# Minibinder variants against a predicted bacterial metal-dependent hydrolase

This site asks a binder to cover hydrophobic side chains while accommodating the polar and charged groups between them, across helices, strands and loops. The target is a predicted metal-dependent hydrolase from bacteria, possibly a single domain of it, and the binder has 83 residues.

Target sequence: MQEYVSGENCRFLGRNYRLKVVQSSEESVKLKGGYLNLSVKDKDNFKRKEHLIKQWYFEKAENHIKKAFNKYQPIVNKEVKSVRIRKMKTRWGSCNPAKSYINLNSELIKSSIQCIEYVVFHELTHLIYPNHDESFYNYLSLHMPNWKIVKQNLENCC

Starting binder: MLSLEELQVILHALVDEMARRQRAGLSGPESRAVARLARRVYRRVRRALDRSFARAVARNPNLPHRAFLTRAQDRREGDPDLD

Computed backbone of the complex, before any changes:
């Protein structure tokens, strides 16, 4: 999304929505029907529109990624000292097994829930199997037998 | 009755044995049994944890993991992965 004007495409959880910009004394961002509804005091204020939309996307990314993480971390049963959710340029996630640090890309919010779960479990699995060897993929396949398709969908989505 | 911790130890051993058999080119009935057992143990681990997680979420749907709370308080700029 580049212009923050009505009719612009908004991708969220693997679906396409349209931005609907409305001038209002109360500012909000709400997903309803086929629209991402942006209420803003000044429809021509690009920086404010950008801030509100980016904040909404980040909050949704945090919520969905945390949910997937909390669901799957107990299965892996390895301590995680830090999880950081942020926009990443070249990766969907990363894991430093020595420090037990995990990074997850906030742009995952534009992909499907299944893609989010794939990346979260992939990075968690590195805490057991640091390298992409047979044990890594065997373990991943127990969790998600179709992970190759999910990976392909993620690469095509974004 | 095996504990969750014991099931996870067994699961990792089975995953490693699957890998060993793959490297050795083994594909007979015993290799299939190892894979089947790994899947059964994984499902048992998953079911036990899904029930526990569902109860925790129902009581507190915004329950944060400890690692997230620490990271949120210590957000740093200039991380190489950001740039």
């Amino acid at each position: 999304m580049q212009e923050y004007v009505s009719g612009e495409n908004c991708r969220f959880l693997g679906r396409n929505y349209r931005l609907k910009v409305v001038q209002s004394s109360e500012e909000s961002v709400k997903l309803k029907g086929g629209y991402l509804n942006l209420s803003v005091k000044d429809k021509d204020n690009f920086k404010r529109k950008e801030h509100l939309i980016k904040q909404w996307y980040f909050e949704k990314a945090e919520n969905h990624i945390k949910k997937a993480f909390n669901k799957y971390q107990p299965i892996v049963n390895k301590e995680v000292k830090s999880v950081r959710i942020r926009k990443m340029k070249t990766r969907w996630g990363s894991c430093n097994p020595a420090k037990s640090y995990i990074n997850l890309n906030s742009e995952l919010i534009k992909s499907s829930i299944q893609c989010i779960e794939y990346v979260v479990f992939h990075e968690l699995t590195h805490l057991i199997y640091p390298n992409h060897d047979e044990s890594f993929y065997n373990y991943l396949s127990l969790h998600m037998p179709n992970w190759k398709i999910v990976k392909q969908n993620l690469e095509n989505c974004c | 009755m095996l504990s969750l911790e014991e099931l996870q130890v067994i699961l990792h051993a089975l995953v490693d044995e699957m890998a060993r058999r793959q490297r050795a080119g083994l594909s007979g009935p015993e290799s299939r049994a190892v894979a089947r057992l790994a899947r059964r143990v994984y499902r048992r681990v998953r079911r036990a944890l899904d029930r526990s997680f569902a109860r925790a979420v129902a009581r507190n749907p915004n329950l944060p993991h400890r690692a997230f709370l620490t990271r949120a308080q210590d957000r740093r700029e200039g991380d190489p992965d950001l740039d």

All structures and effects on binding here are a model's presumably reasonable guesses, not measurements. Each variant is made from the baseline, the best design so far, and compared with it. Changes are always in the binder, and target residues are marked as such.

## Helices 1 and 3

Changing glutamine 22 to threonine sharply decreases predicted affinity. Gln22, in helix 1, hydrogen-bonds to target Asn138, whereas Thr22 rests against target Glu134 instead. The shorter, branched side chain probably cannot reach the asparagine. Gln22 stays.

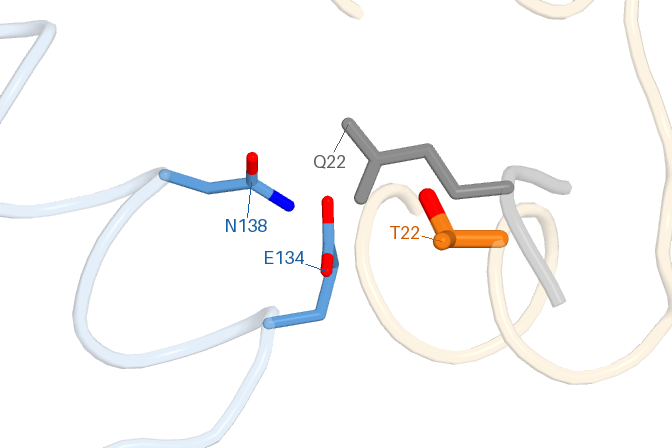
Glutamine 22 to threonine beside target Glu134 and Asn138, with the old side chain gray, the new one orange and target residues blue. In every panel, a dashed line is a polar contact in that particular model; a bond that most other predictions lack is treated as absent in the text.

The binder bearing histidine 65 to lysine and phenylalanine 68 to tryptophan is predicted to perform like the baseline. In helix 3, His65 lies against target Phe69, while Lys65 finds no lasting partner. Trp68 covers the same target residues as Phe68: Lys66, Phe69, Val83 and Ile85. The pose shifts, and Ala67 leaves target Val80 and Ser82, while it and the binder's Leu69 gain backbone hydrogen bonds with target Val83. Gains and losses may cancel, and neither change is kept.

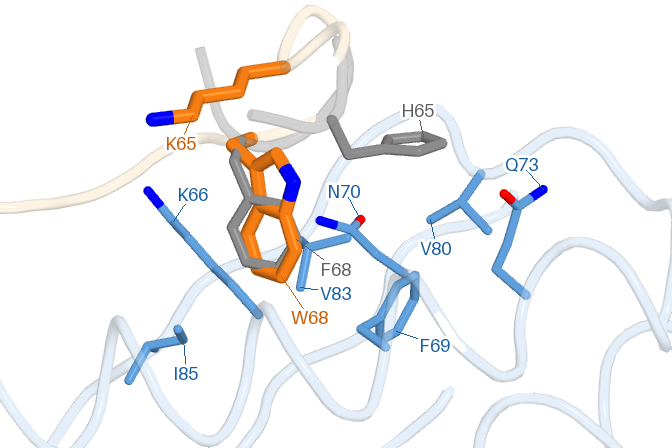
Histidine 65 to lysine and phenylalanine 68 to tryptophan, with target residues including Lys66, Phe69, Val83 and Ile85.

## Helix 2 and the binder's tail

The binder with serine 52 to arginine is a predicted hit comparable to the baseline. Neither side chain at this helix 2 position holds a contact with the target, which may explain the indifference. The baseline stands.

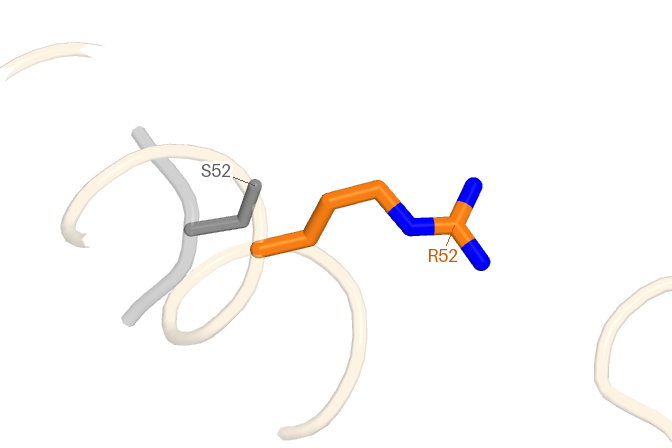
Serine 52 to arginine, with no target residue near enough to draw.

Should aspartate 50 be changed to alanine, recognition of the target is predicted to improve greatly. Neither residue engages the target steadily, so direct contacts do not explain this. Elsewhere, His12 gains a hydrogen bond to target Tyr129 and settles against that ring and target Tyr139. Gln8 loses its bonds to the backbone of target Pro74 and Ile75 and its packing against target Asn77. Alanine favors a helix more than aspartate does, so it may steady helix 2. This variant becomes the baseline.

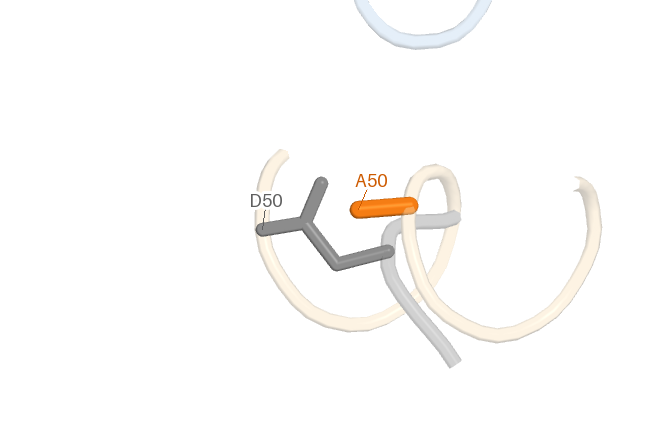
Aspartate 50 to alanine, with the old binder laid onto the new pose and no target residue within drawing range.

One would expect the variant with tyrosine 42 to histidine and glycine 78 to glutamate to bind far more weakly than the baseline. Tyr42, in helix 2, nestles among target Ile75, Tyr139, Leu142 and His143 and hydrogen-bonds to the last. His42 keeps only the bond and packing with target His143. Position 78, in the tail loop, grazes target Arg86 either way. The pose shifts and several contacts rearrange, with His12 leaving target Tyr129. The smaller, more polar ring probably covers this hydrophobic patch poorly, though the two changes are not separated. Both are dropped.

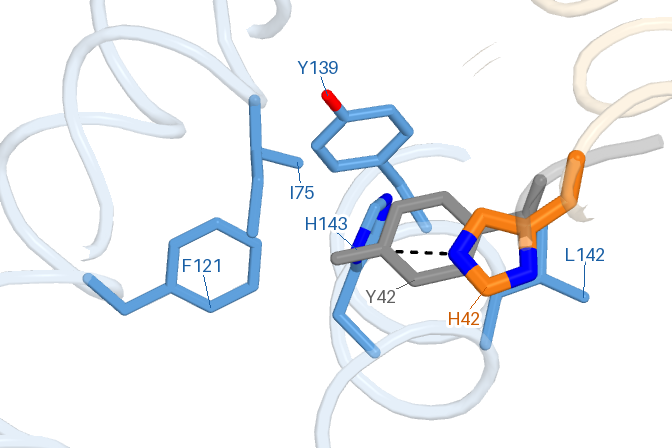
Tyrosine 42 to histidine among target Ile75, Phe121, Tyr139, Leu142 and His143.

Grafting tyrosine 42 to phenylalanine and leucine 82 to phenylalanine onto the baseline greatly loosens its modelled grip. Phe42 still meets target Leu142 and His143, but loses the hydrogen bond and the contacts with target Ile75 and Tyr139. In the tail, Leu82 skims target Cys95 and Asn96, while Phe82 lies against target Ser94 and Cys95. Ala38 and Arg46 also lose their packing on target Leu142 and Ile75, respectively. Together with the histidine result, this suggests that position 42 needs both the ring and the hydroxyl of tyrosine, although each variant carries a second change. The baseline stays.

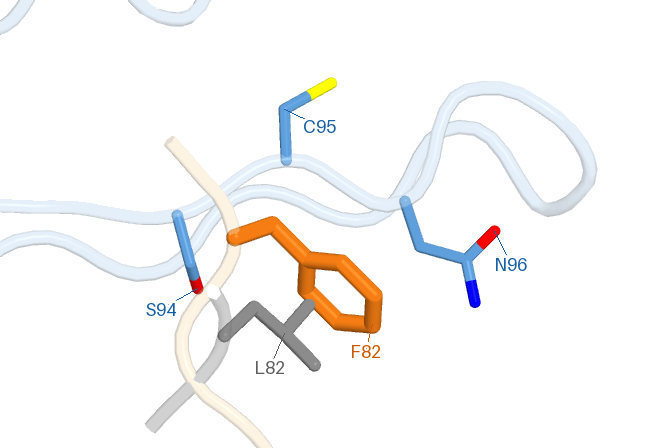
Leucine 82 to phenylalanine beside target Ser94, Cys95 and Asn96.

## Polar and hydrophobic contacts along the helices

Changing aspartate 16 to serine leaves predicted affinity essentially unchanged. Asp16, in helix 1, hydrogen-bonds to target Ser135. Ser16 only brushes that residue, and the binder's Ala19 loses contact with it too. The bond seems to contribute little, perhaps because water can replace it. The change is not kept.

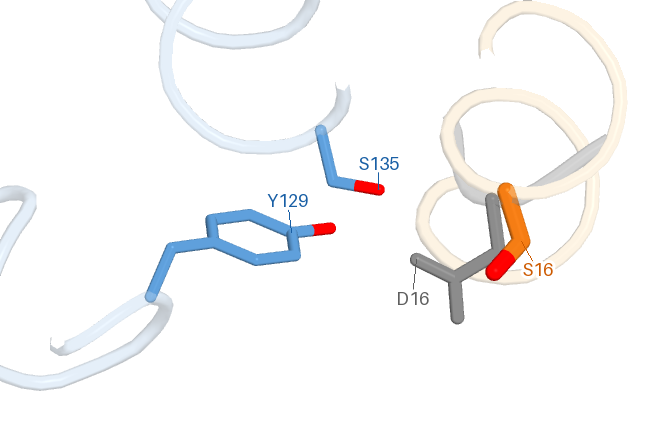
Aspartate 16 to serine near target Tyr129 and Ser135.

The binder bearing phenylalanine 68 to glutamine and aspartate 79 to glutamate is predicted to underperform the baseline. Phe68 spans target Lys66, Phe69, Val83 and Ile85, whereas Gln68 scarcely reaches target Val83. In the tail, Asp79 has only glancing contact with target Arg86 and Asn103, and Glu79 has no steady partner. The pose shifts as well. Losing aromatic cover over a largely nonpolar patch is the likelier cause, consistent with the tolerance of tryptophan there, but it is not isolated. Neither change is carried forward.

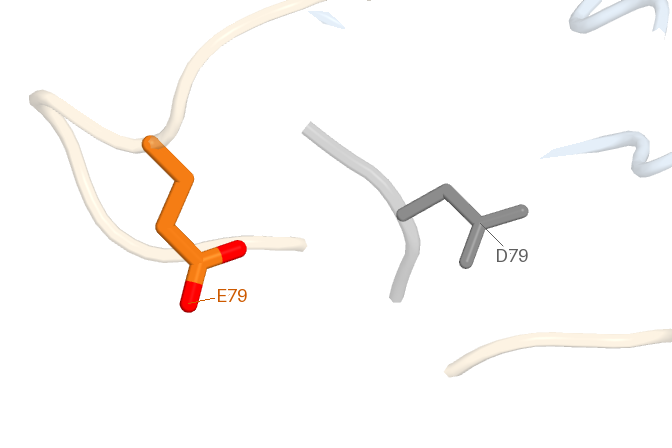
Aspartate 79 to glutamate, with the old binder laid onto the new pose and no target residue close enough to show.

The binder with leucine 49 to glycine and serine 52 to arginine is a stronger predicted hit than the baseline. Leu49, in helix 2, presses on target Ile75 and Asn77, while Gly49 only skims target Pro74. Arg52 brushes target Asn77, where Ser52 has no lasting contact. In helix 1, Leu4 now packs against target Asn77, Glu5 hydrogen-bonds to it, and Gln8 regains its bond to the backbone of target Ile75. His12 gives up target Tyr129 and Tyr139.

Removing the leucine may make room for helix 1 to approach. Arg52 alone is neutral in the starting design, which points toward the glycine, but the two could act together. This variant becomes the baseline, carrying both changes along with Ala50.

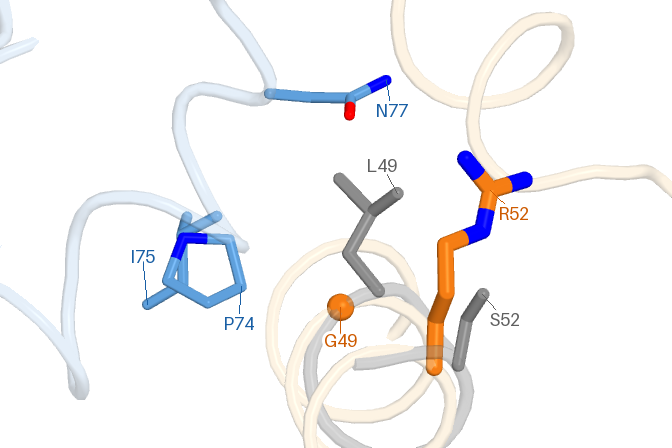
Leucine 49 to glycine and serine 52 to arginine beside target Pro74, Ile75 and Asn77.

Should leucine 11 be changed to tyrosine, predicted recognition continues much as before. Leu11, in helix 1, touches target Tyr139, and the larger Tyr11 also reaches target Leu142. Asp16 gains packing against target Tyr129, but Tyr42 loses target Ile75 and Leu142. The new ring may simply redistribute contact over the same patch. Leu11 stays.

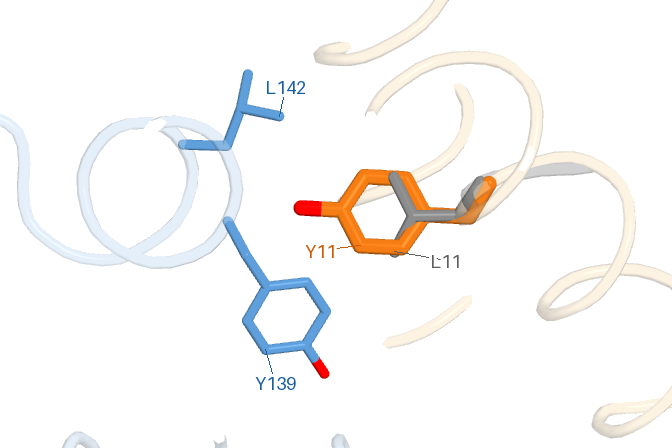
Leucine 11 to tyrosine beside target Tyr139 and Leu142.

One would expect the alanine 19 to arginine variant to bind more weakly than the baseline. Ala19, in helix 1, sits against target Glu134 and Ser135. Arg19 forms salt bridges with target Asp133 and Glu134 but leaves the serine, and the binder's Arg23 loses its packing on target Glu134. Farther away, Pro64 and His65 lose hydrogen bonds to target Asn70 and Lys66, while Ala67 and Thr70 gain contacts with target Val80 and Lys81. The charges match, but the added bulk probably disturbs a close fit. Ala19 is retained.

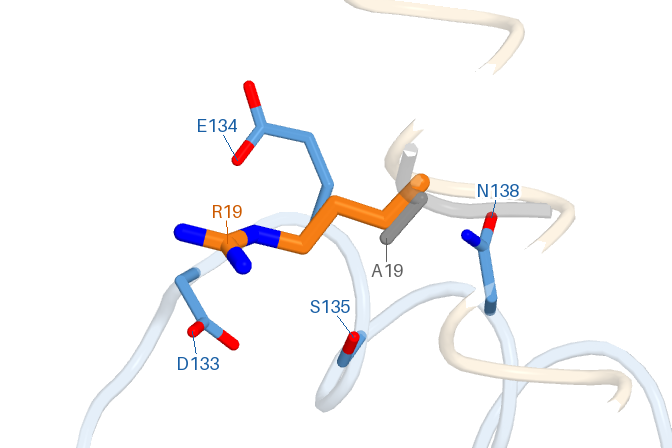
Alanine 19 to arginine near target Asp133, Glu134, Ser135 and Asn138.

## The tail loop and the target's arginines

Grafting aspartate 74 to tryptophan and aspartate 81 to threonine onto the baseline leaves its modelled grip about the same. Asp74 grazes target Arg84 and Tyr101, whereas Trp74 lies across both and target Ser82. Thr81 has no steady contact to replace the salt bridge from Asp81 to target Arg91. The effects may offset each other, or both may be small. Neither change is kept.

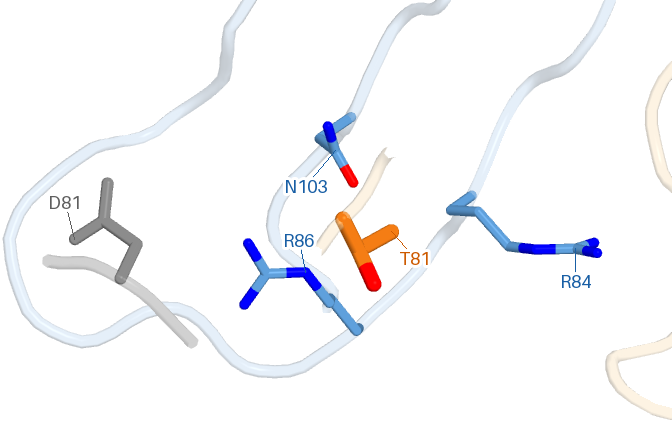
Aspartate 81 to threonine with target Arg84, Arg86 and Asn103, the old binder laid onto the new pose.

Changing aspartate 81 to asparagine leaves computed affinity about unchanged. Asparagine has nearly the same shape but no charge, and the salt bridge to target Arg91 fades to a light touch. That bridge therefore appears dispensable, as ion pairs on exposed loops often are. The baseline stands.

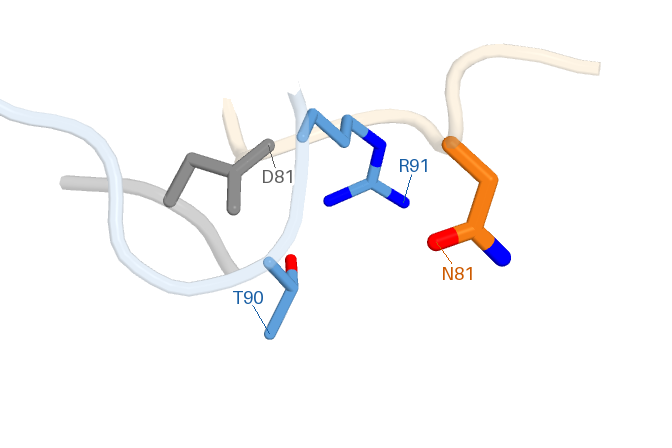
Aspartate 81 to asparagine near target Thr90 and Arg91, the old binder laid onto the new pose.

The binder bearing arginine 76 to lysine is predicted to perform like the baseline. Arg76 just reaches target Tyr101, and Lys76 holds no contact. The charge is preserved and there seems little to lose. The change is set aside.

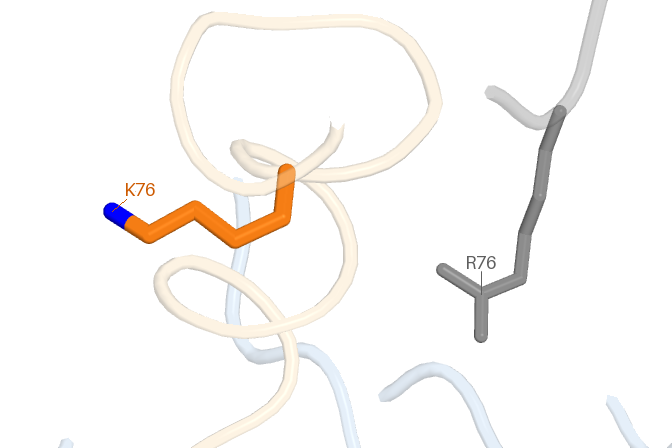
Arginine 76 to lysine, with the old binder laid onto the new pose and no target residue near enough to draw.

The binder with aspartate 16 to leucine and aspartate 83 to glycine is a predicted hit comparable to the baseline. In this baseline, Asp16 hydrogen-bonds to target Tyr129 and Ser135, while Leu16 only skims the serine. His12 regains its bond to target Tyr129 and its packing on target Tyr129 and Tyr139, which may compensate. Position 83, at the tip of the tail, has no steady partner in either form. Neither change is carried forward.

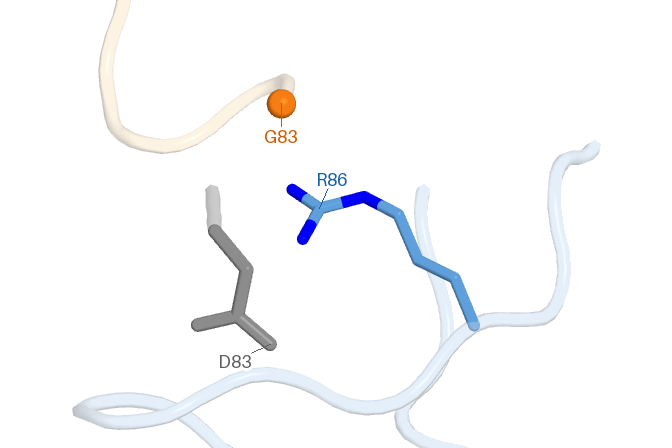
Aspartate 83 to glycine with target Arg86, the old binder laid onto the new pose.

Should aspartate 79 be changed to serine, recognition is expected to stay much the same. Asp79 makes no lasting contact here, and Ser79 merely brushes target Arg86, probably too lightly to matter. Asp79 stays.

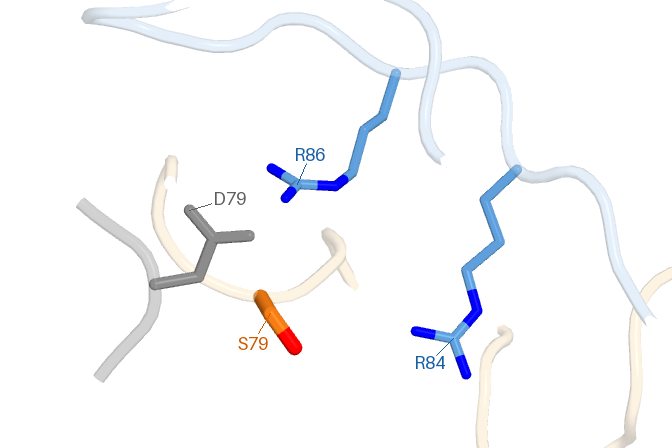
Aspartate 79 to serine near target Arg84 and Arg86, the old binder laid onto the new pose.

## The whole interface

The best design of the series carries leucine 49 to glycine, aspartate 50 to alanine and serine 52 to arginine. It is predicted to bind far better than the starting design, and its interface is modelled with confidence.

Final binder: MLSLEELQVILHALVDEMARRQRAGLSGPESRAVARLARRVYRRVRRAGARRFARAVARNPNLPHRAFLTRAQDRREGDPDLD

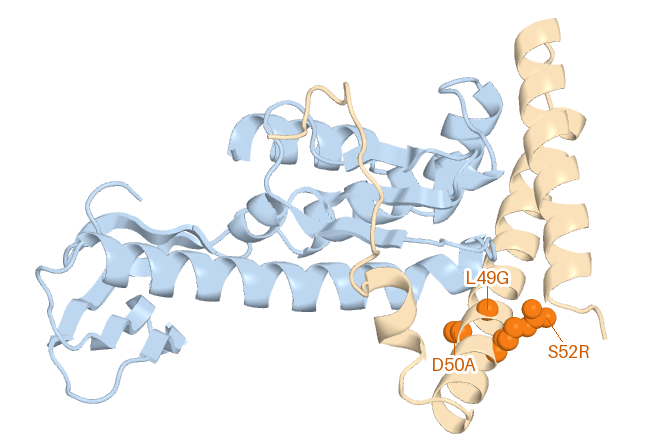
The final complex, with the target pale blue, the binder pale orange and the side chains that differ from the start as orange spheres.

The predictions favor a binder that places aromatic rings on the target's hydrophobic patches. Tyrosine at 42 covers target Ile75, Leu142 and His143 and hydrogen-bonds to the histidine, while phenylalanine, or apparently tryptophan, at 68 covers target Phe69, Val83 and Ile85. Both preferences are inferred from paired changes. On helix 1, they favor glutamine at 22, long enough to bond to target Asn138, and a small residue at 19 against target Glu134 and Ser135. On helix 2, they favor alanine at 50, and glycine at 49 together with arginine at 52, a combination in which the start of helix 1 meets target Asn77.

Positions 11 and 16 and the tail positions 74, 76, 81 and 83 tolerate the replacements tried without a predicted gain, as 79 does serine. The predictions argue against a short side chain at 22, a bulky one at 19 even when it adds salt bridges, a polar non-aromatic one at 68, and giving up the tyrosine at 42.